Designing an antibody against NEDD8

How does an antibody grip a site that mixes greasy patches with charged groups and ends in a flexible tail? NEDD8, a small ubiquitin-like protein, poses this problem: burying its nonpolar surface is favorable, but burying a charge without a partner is costly.

The NEDD8 sequence: MLIKVKTLTGKEIELDIESGDKVERIKEKVEEKEGIPPAQQRLIFAGKQMNEDKTAADYKVVGGSVLHLVLALRGGC

The starting antibody Fv: VH: QVQLVQSGAEVKKPGASVKVSCKASGYNFDEYIMHWVRQAPGQGLEWMGEIIPAIGFTNYNEKFNTRVTMTRDTSTSTVYMELSSLRSEDTAVYYCVLESVTRDYELEQYWGQGTTVTVSS VL: DIQLTQSPSFLSASVGDRVTITCSASTSLKYMEWYQQKPGKAPKLLIYTTSNLMSGVPSRFSGSGSGTEFTLTISSLQPEDFATYYCHQINSYPFTFGQGTKLEIK

The two are predicted to dock like this:
């Protein structure tokens, strides 16, 4: 399914993901396109920060969903 | 260039609420994370929560349960922190802290001047 | 909540001394931050991601560590370094600080 990842500066990244993909894998796909290490990524969907150990399905991500990417150069989360 | 200006000192009674403002100038209001950190007299630092004004995301330290609320006003570039059901142990200096990333991928952090809140009977 | 315990809580030292402050975490962490606070002023971030200095922080400051043990080192103490130092973690919510280390002039 196709989703969008949007940065705070308005840049949009399109990803093809599976509902069973872990959030960790989604961050890896962002890295493949943008070069941002997963450790520096915070993904937010529907007002919730997404945990790496959970899946897209756990957050009810569907085709056309927009995830927000916030850069966390301090690491963590 | 970037300045965070907080509202003035407040004196409150137990059970009241306080709302502290933090106005950001010299910066794009929607492109940062605002944290709130407090410090009781002679004590260490305590993280209260964060707001991302661009998307309205909030995340609070569970220690405060539902007593803390963070909001924003995009028209005035201002973030607010409201703490309800005040107790004497809430007496502290409250800081807003702006965190952002430059186009060159450099971390920036700015602190407000602090707002003293005194809770006494 | 992740507890951070600093050692020592108080330290008296002379200008030119090498100073080391330790932060012990209640669980294994990937990264640590260090803050400096002078009386009457807001804290200032010195070090993020364990060892990266913020812009404008003198090279006499360094950070290291992994797992449950992290250190801040000042290689040659200067008069302006007398302050309280806090370790801080953002590995897991809620974010927490150590209790602080007050560094005083001898």
């Amino acid at each position: 399914m196709l989703i969008k990842v949007k940065t705070l500066t308005g840049k949009e990244i399109e990803l093809d993901i599976e509902s069973g993909d872990k959030v960790e894998r989604i961050k890896e796909k962002v890295e493949e396109k943008e070069g941002i290490p997963p450790a520096q990524q915070r993904l937010i969907f529907a007002g919730k920060q997404m945990n790496e150990d959970k899946t897209a399905a756990d957050y009810k991500v569907v085709g056309g969903s927009v995830l927000h990417l916030v850069l966390a150069l301090r690491g963590g989360c | 260039q970037v300045q965070l200006v907080q509202s003035g000192a407040e004196v409150k009674k137990p059970g009241a609420s306080v709302k502290v403002s933090c106005k950001a100038s010299g910066y794009n209001f929607d492109e940062y994370i605002m944290h709130w950190v407090r410090q009781a007299p002679g004590q260490g630092l305590e993280w209260m929560g964060e707001i991302i004004p661009a998307i309205g995301f909030t995340n609070y330290n569970e220690k405060f349960n539902t007593r803390v609320t963070m909001t924003r006003d995009t028209s005035t570039s201002t973030v607010y922190m409201e703490l309800s059901s005040l107790r004497s142990e809430d007496t502290a200096v409250y800081y807003c802290v702006l965190e952002s990333v430059t186009r060159d991928y450099e971390l920036e952090q700015y602190w407000g001047q602090g707002t003293t809140v005194t809770v006494s009977s | 909540d992740i507890q951070l315990t600093q050692s020592p809580s108080f330290l008296s030292a002379s200008v030119g001394d090498r100073v080391t402050i330790t932060c012990s975490a209640s669980t294994s962490l990937k990264y640590m931050e260090w803050y400096q606070q002078k009386p009457g002023k807001a804290p200032k971030l010195l070090i993020y991601t364990t060892s990266n200095l913020m812009s404008g922080v003198p090279s006499r400051f360094s950070g290291s560590g992994s797992g449950t043990e992290f250190t801040l080192t000042i290689s040659s103490l200067q008069p302006e370094d007398f302050a309280t130092y806090y370790c801080h973690q953002i590995n897991s919510y809620p974010f927490t600080f150590g209790q602080g280390t007050k560094l005083e002039i001898k």

All structures and binding verdicts here come from prediction, and none has been measured. Numbering runs sequentially along each chain. Antibody residues are marked heavy-chain or light-chain, and unmarked ones belong to NEDD8. Each trial mutates the running best, initially the starting design, and its mutations are kept only if predicted binding improves.

1. What does heavy-chain D30N/Y105R do to the starting design? Predicted affinity increases, and this becomes the running best. In CDR-H3, the tyrosine rested on NEDD8's L71, whereas the arginine brushes E34, G35, I36 and L73. In CDR-H1, the asparagine grazes L8, where the aspartate had no lasting contact. A more positive charge near E34 may help, but neither mutation is tested alone.

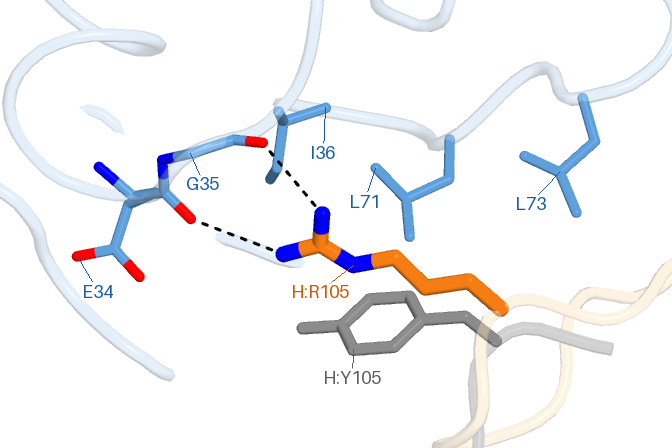
Heavy-chain Y105R near E34, G35, I36, L71 and L73, with the old side chain gray, the new one orange and NEDD8 residues blue. Each close-up shows one of several predicted models, with close polar atoms joined by dashes; a bond that most other predictions lack is treated as absent in the text.

2. How does heavy-chain Y32F/I52Y fare? Predicted binding is far weaker. The CDR-H2 isoleucine lay against L8 and V70. Its tyrosine replacement keeps V70, reaches I44 and hydrogen-bonds to R42, but leaves L8. The phenylalanine in CDR-H1 also gives up a faint L8 contact. Keeping L8 covered may matter more than adding polar bonds.

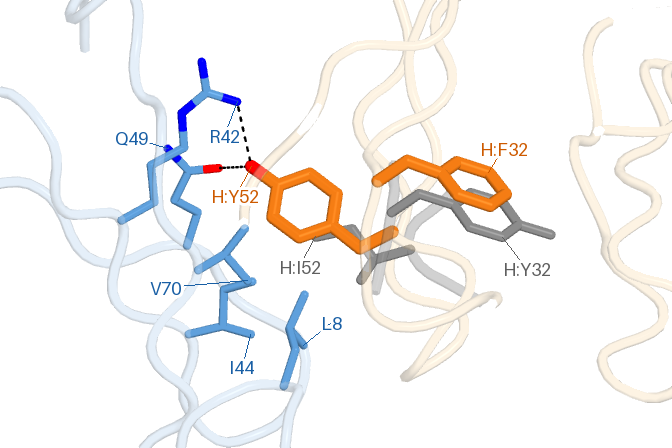
Heavy-chain Y32F/I52Y with L8, R42, I44, Q49 and V70.

3. What follows from heavy-chain I55T with light-chain Y93A? The pair is predicted to impair binding severely. The CDR-H2 isoleucine covered I44 and H68, while the CDR-L3 tyrosine hydrogen-bonded to R42 and touched C77. The variant cannot be placed reliably, so its contacts are unknown. Both replacements remove nonpolar surface, and either could be responsible.

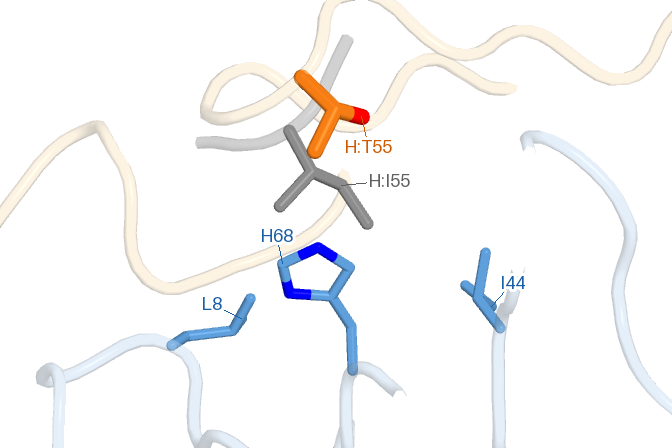
Heavy-chain I55T, laid onto the earlier design's pose, with L8, I44 and H68.

4. What about heavy-chain R105K with light-chain I90A? Predicted affinity decreases. The lysine trades the arginine's loose contacts for a hydrogen bond to the G35 backbone. In CDR-L3, alanine still meets R74, but the backbone hydrogen bond to C77 disappears, as does light-chain Y93's contact there. The isoleucine's bulk may help position NEDD8's tail.

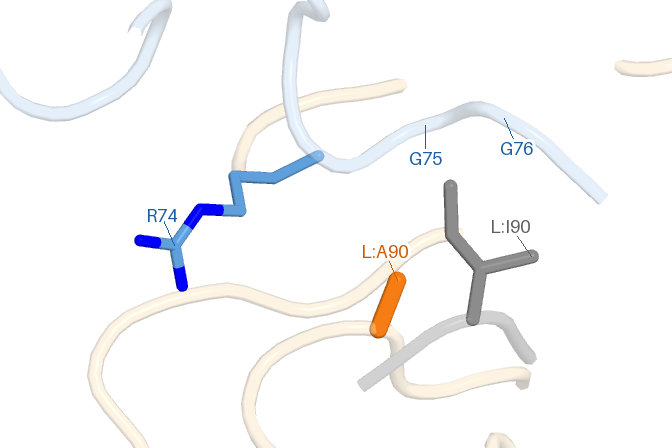
Light-chain I90A beside R74, G75 and G76.

5. Where does heavy-chain F57N with light-chain Y48A lead? The predicted effect is strongly negative. The CDR-H2 phenylalanine spanned I44, G47, K48 and Q49, of which asparagine keeps only G47. The framework tyrosine skimmed L73 and R74, and alanine skims only L73. The antibody settles differently, making new contacts but losing CDR-L3's bonds to R42 and C77. A small amide seems a poor substitute for a broad ring.

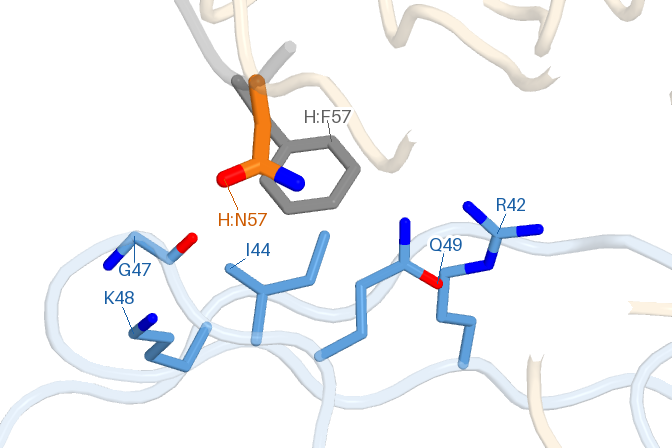
Heavy-chain F57N with R42, I44, G47, K48 and Q49.

6. How does heavy-chain I52W/Q109E compare? Predicted affinity drops sharply. The glutamate turns a faint CDR-H3 contact with R74 into a salt bridge. Tryptophan, like tyrosine before it, leaves L8 and lies against R42, I44 and V70, while heavy-chain I55 loses I44. Together, the two trials suggest that large rings crowd this spot.

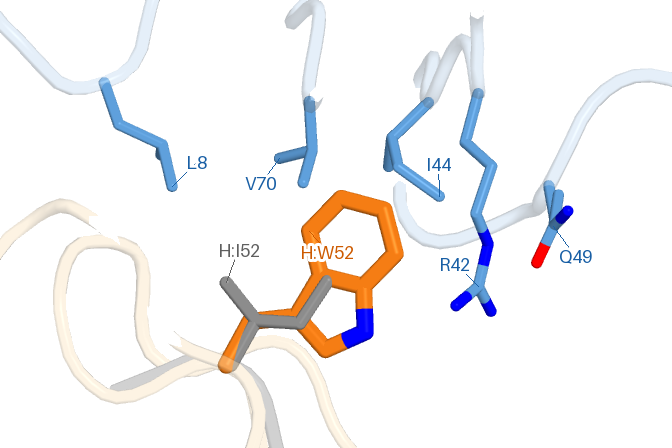
Heavy-chain I52W with L8, R42, I44, Q49 and V70.

7. What comes of heavy-chain Y32I with light-chain Y31N? Predicted binding is stronger, and both mutations join the running best. The heavy-chain tyrosine grazed L8 and the CDR-L1 tyrosine lay against G75, yet neither replacement keeps a regular contact. Heavy-chain R103 gains a hydrogen bond to the E34 backbone. The loops may settle better, but the contacts offer no clear explanation.

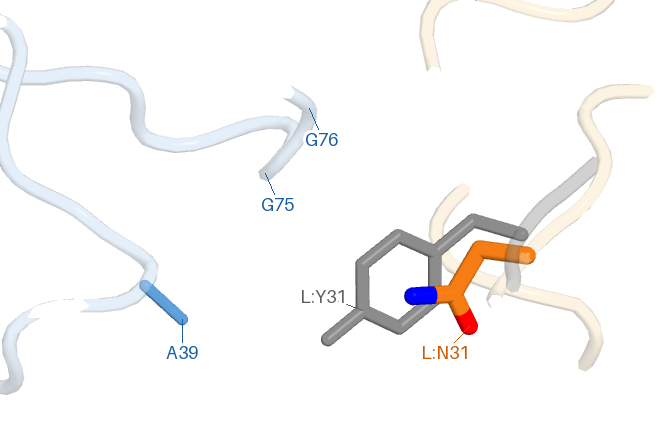
Light-chain Y31N near A39, G75 and G76.

8. Does heavy-chain A54L/E106F make a difference? Predicted affinity is about the same, so the running best stands. Leucine firms up CDR-H2's light contact with L8, and phenylalanine brushes L73, which the glutamate did not. However, heavy-chain V101 moves from V70 to L71 and L73, and heavy-chain R103 exchanges E34 and I36 for T9. Gains and losses may cancel.

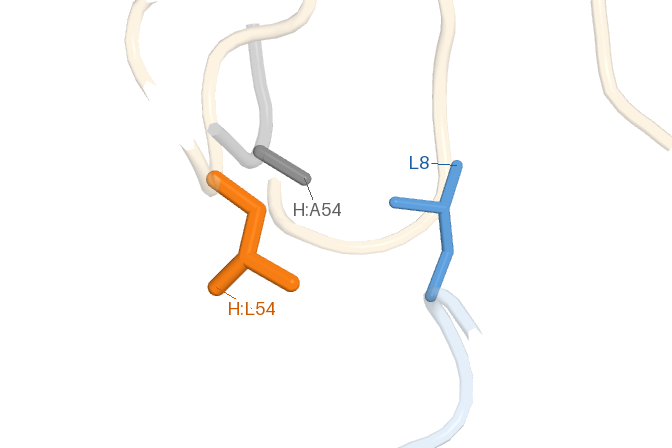
Heavy-chain A54L beside L8.

9. What happens with heavy-chain E50Y/V101F? The combination is predicted to be very damaging. The CDR-H2 glutamate formed a salt bridge with R42, whereas tyrosine only grazes R42 and Q49. In CDR-H3, phenylalanine sits on L71 and L73 instead of the valine's V70. Light-chain Y93 also loses its bond to R42. Leaving that arginine without these partners is a plausible cost.

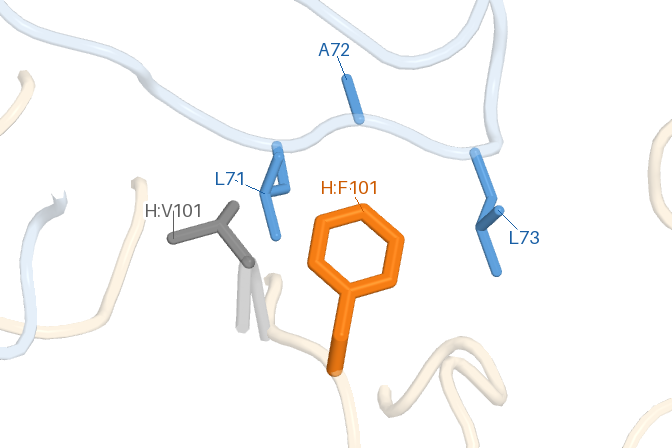
Heavy-chain V101F with L71, A72 and L73, the old binder laid onto the new pose.

10. How does heavy-chain S100K with light-chain E33K turn out? Predicted binding weakens. The serine's slight touch on L73 vanishes. The light-chain glutamate was salt-bridged to R74, but its replacement bonds to the G76 backbone. The complex rearranges, and R74 also loses heavy-chain E99 and light-chain Y35. Added positive charge probably repels the arginine from its acidic pocket.

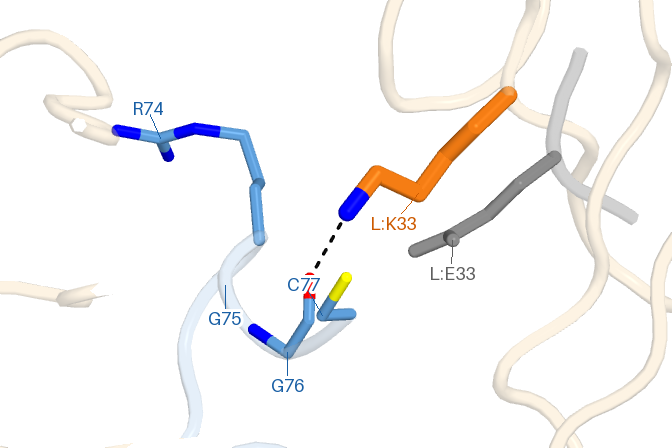
Light-chain E33K with R74, G75, G76 and C77.

11. What is the effect of heavy-chain I33V/E99D? It is predicted to improve binding, giving a new running best. Valine only skims R42 and V70, where the CDR-H1 isoleucine pressed on V70. The CDR-H3 aspartate keeps the salt bridge to R74, which loses its hydrogen bond to light-chain Y35 but now rests against light-chain L45 and Y48. The shorter acid may seat the arginine better, though the valine could also contribute.

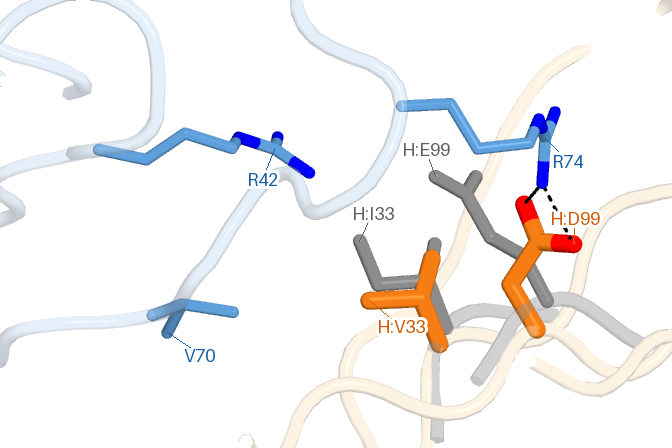
Heavy-chain I33V/E99D with R42, V70 and R74.

12. How does heavy-chain F57H with light-chain S92R perform? The predicted effect is negative. Histidine holds I44 and K48 but lets go of G47 and Q49, although heavy-chain N59 now bonds to Q49. The CDR-L3 arginine loses the serine's faint touch on C77. As with asparagine, a smaller, more polar side chain appears to cover this patch less well than phenylalanine.

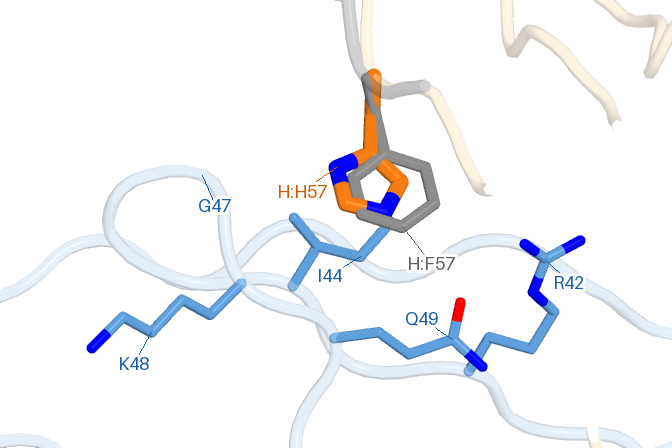
Heavy-chain F57H with R42, I44, G47, K48 and Q49.

13. What results from heavy-chain D99N/V101H? Predicted affinity falls. The neutral asparagine touches G76 instead of pairing with R74, and light-chain E33 loses its salt bridge to R74 too. Histidine leaves V70 and only brushes A72 and L73. The tail finds other contacts, but the outcome suggests that these do not replace charge pairing.

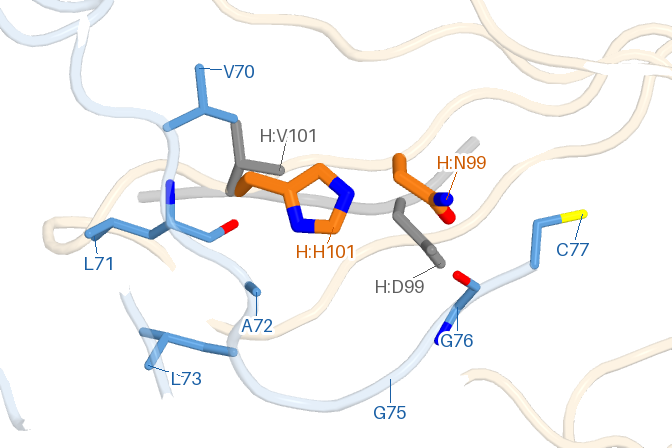
Heavy-chain D99N/V101H with V70, L71, A72, L73 and the tail residues G75 to C77.

14. What does light-chain L29V/Y93F change? The pair is predicted to be tolerated, with no gain to carry forward. Neither the CDR-L1 leucine nor the valine engages NEDD8. Phenylalanine lacks the hydroxyl that bonded to R42, but keeps C77 and meets Q49. That hydrogen bond therefore looks dispensable while the ring remains.

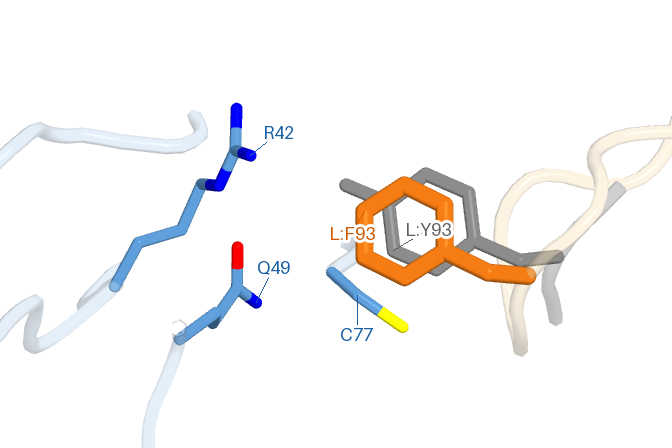
Light-chain Y93F with R42, Q49 and C77.

15. And heavy-chain E31L/I32K? Predicted binding is much weaker. In CDR-H1, leucine keeps the glutamate's contact with T9 and adds L8, while lysine loses the isoleucine's marginal touch on L8. Heavy-chain V101 slips off V70 and heavy-chain L107 off L73. The changed charge may disturb neighboring CDR-H3, but the contacts do not establish why the loss is so large.

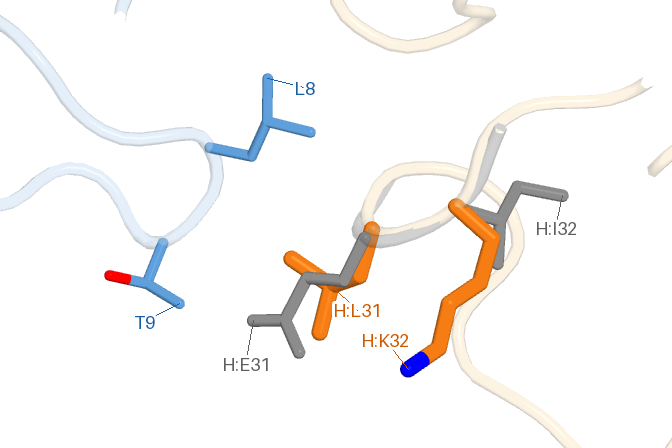
Heavy-chain E31L/I32K beside L8 and T9.

16. Where does heavy-chain I52V with light-chain F95E leave the design? Predicted affinity is essentially unchanged, and the running best stays. Valine retains both L8 and V70, unlike the rings tried there, suggesting that a compact branched side chain suffices. The glutamate gives up the CDR-L3 phenylalanine's contact with C77, and heavy-chain V101 leaves V70, with no evident net cost.

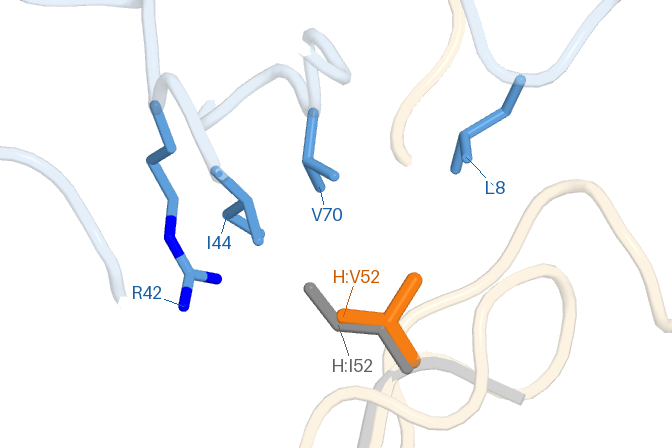
Heavy-chain I52V with L8, R42, I44 and V70.

The overall best comes from trial 11 and carries heavy-chain D30N/Y32I/I33V/E99D/Y105R with light-chain Y31N. Its predicted binding is far stronger than the starting design's, and its interface is modelled with confidence.

Its sequence: VH: QVQLVQSGAEVKKPGASVKVSCKASGYNFNEIVMHWVRQAPGQGLEWMGEIIPAIGFTNYNEKFNTRVTMTRDTSTSTVYMELSSLRSEDTAVYYCVLDSVTRDRELEQYWGQGTTVTVSS VL: DIQLTQSPSFLSASVGDRVTITCSASTSLKNMEWYQQKPGKAPKLLIYTTSNLMSGVPSRFSGSGSGTEFTLTISSLQPEDFATYYCHQINSYPFTFGQGTKLEIK

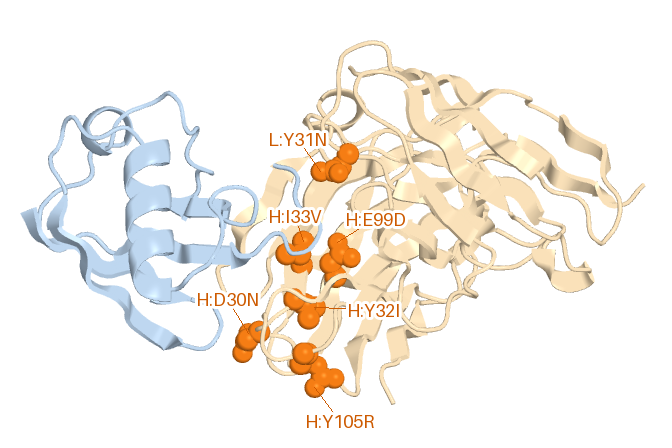
The final complex, with NEDD8 pale blue, the antibody pale orange and side chains that differ from the start shown as orange spheres.

What does NEDD8 want from a binder? Because mutations come in pairs, individual roles remain inferences. On the hydrophobic face formed by L8, I44, H68 and V70, the predictions favor isoleucine or valine at heavy-chain 52, isoleucine at heavy-chain 55 and phenylalanine at heavy-chain 57, with valine at heavy-chain 101 alongside.

For NEDD8's arginines, they favor acids: heavy-chain E50 for R42, and heavy-chain D99 with light-chain E33 for R74. Along the tail, they favor nonpolar support from heavy-chain L107 and light-chain L45, Y48 and I90, plus an aromatic ring at light-chain 93.

The predictions disfavor large rings at heavy-chain 52, polar replacements at heavy-chain 55 and 57, and neutralizing or reversing the acids that meet the arginines. They reward a close fit with paired charges more consistently than an extra contact.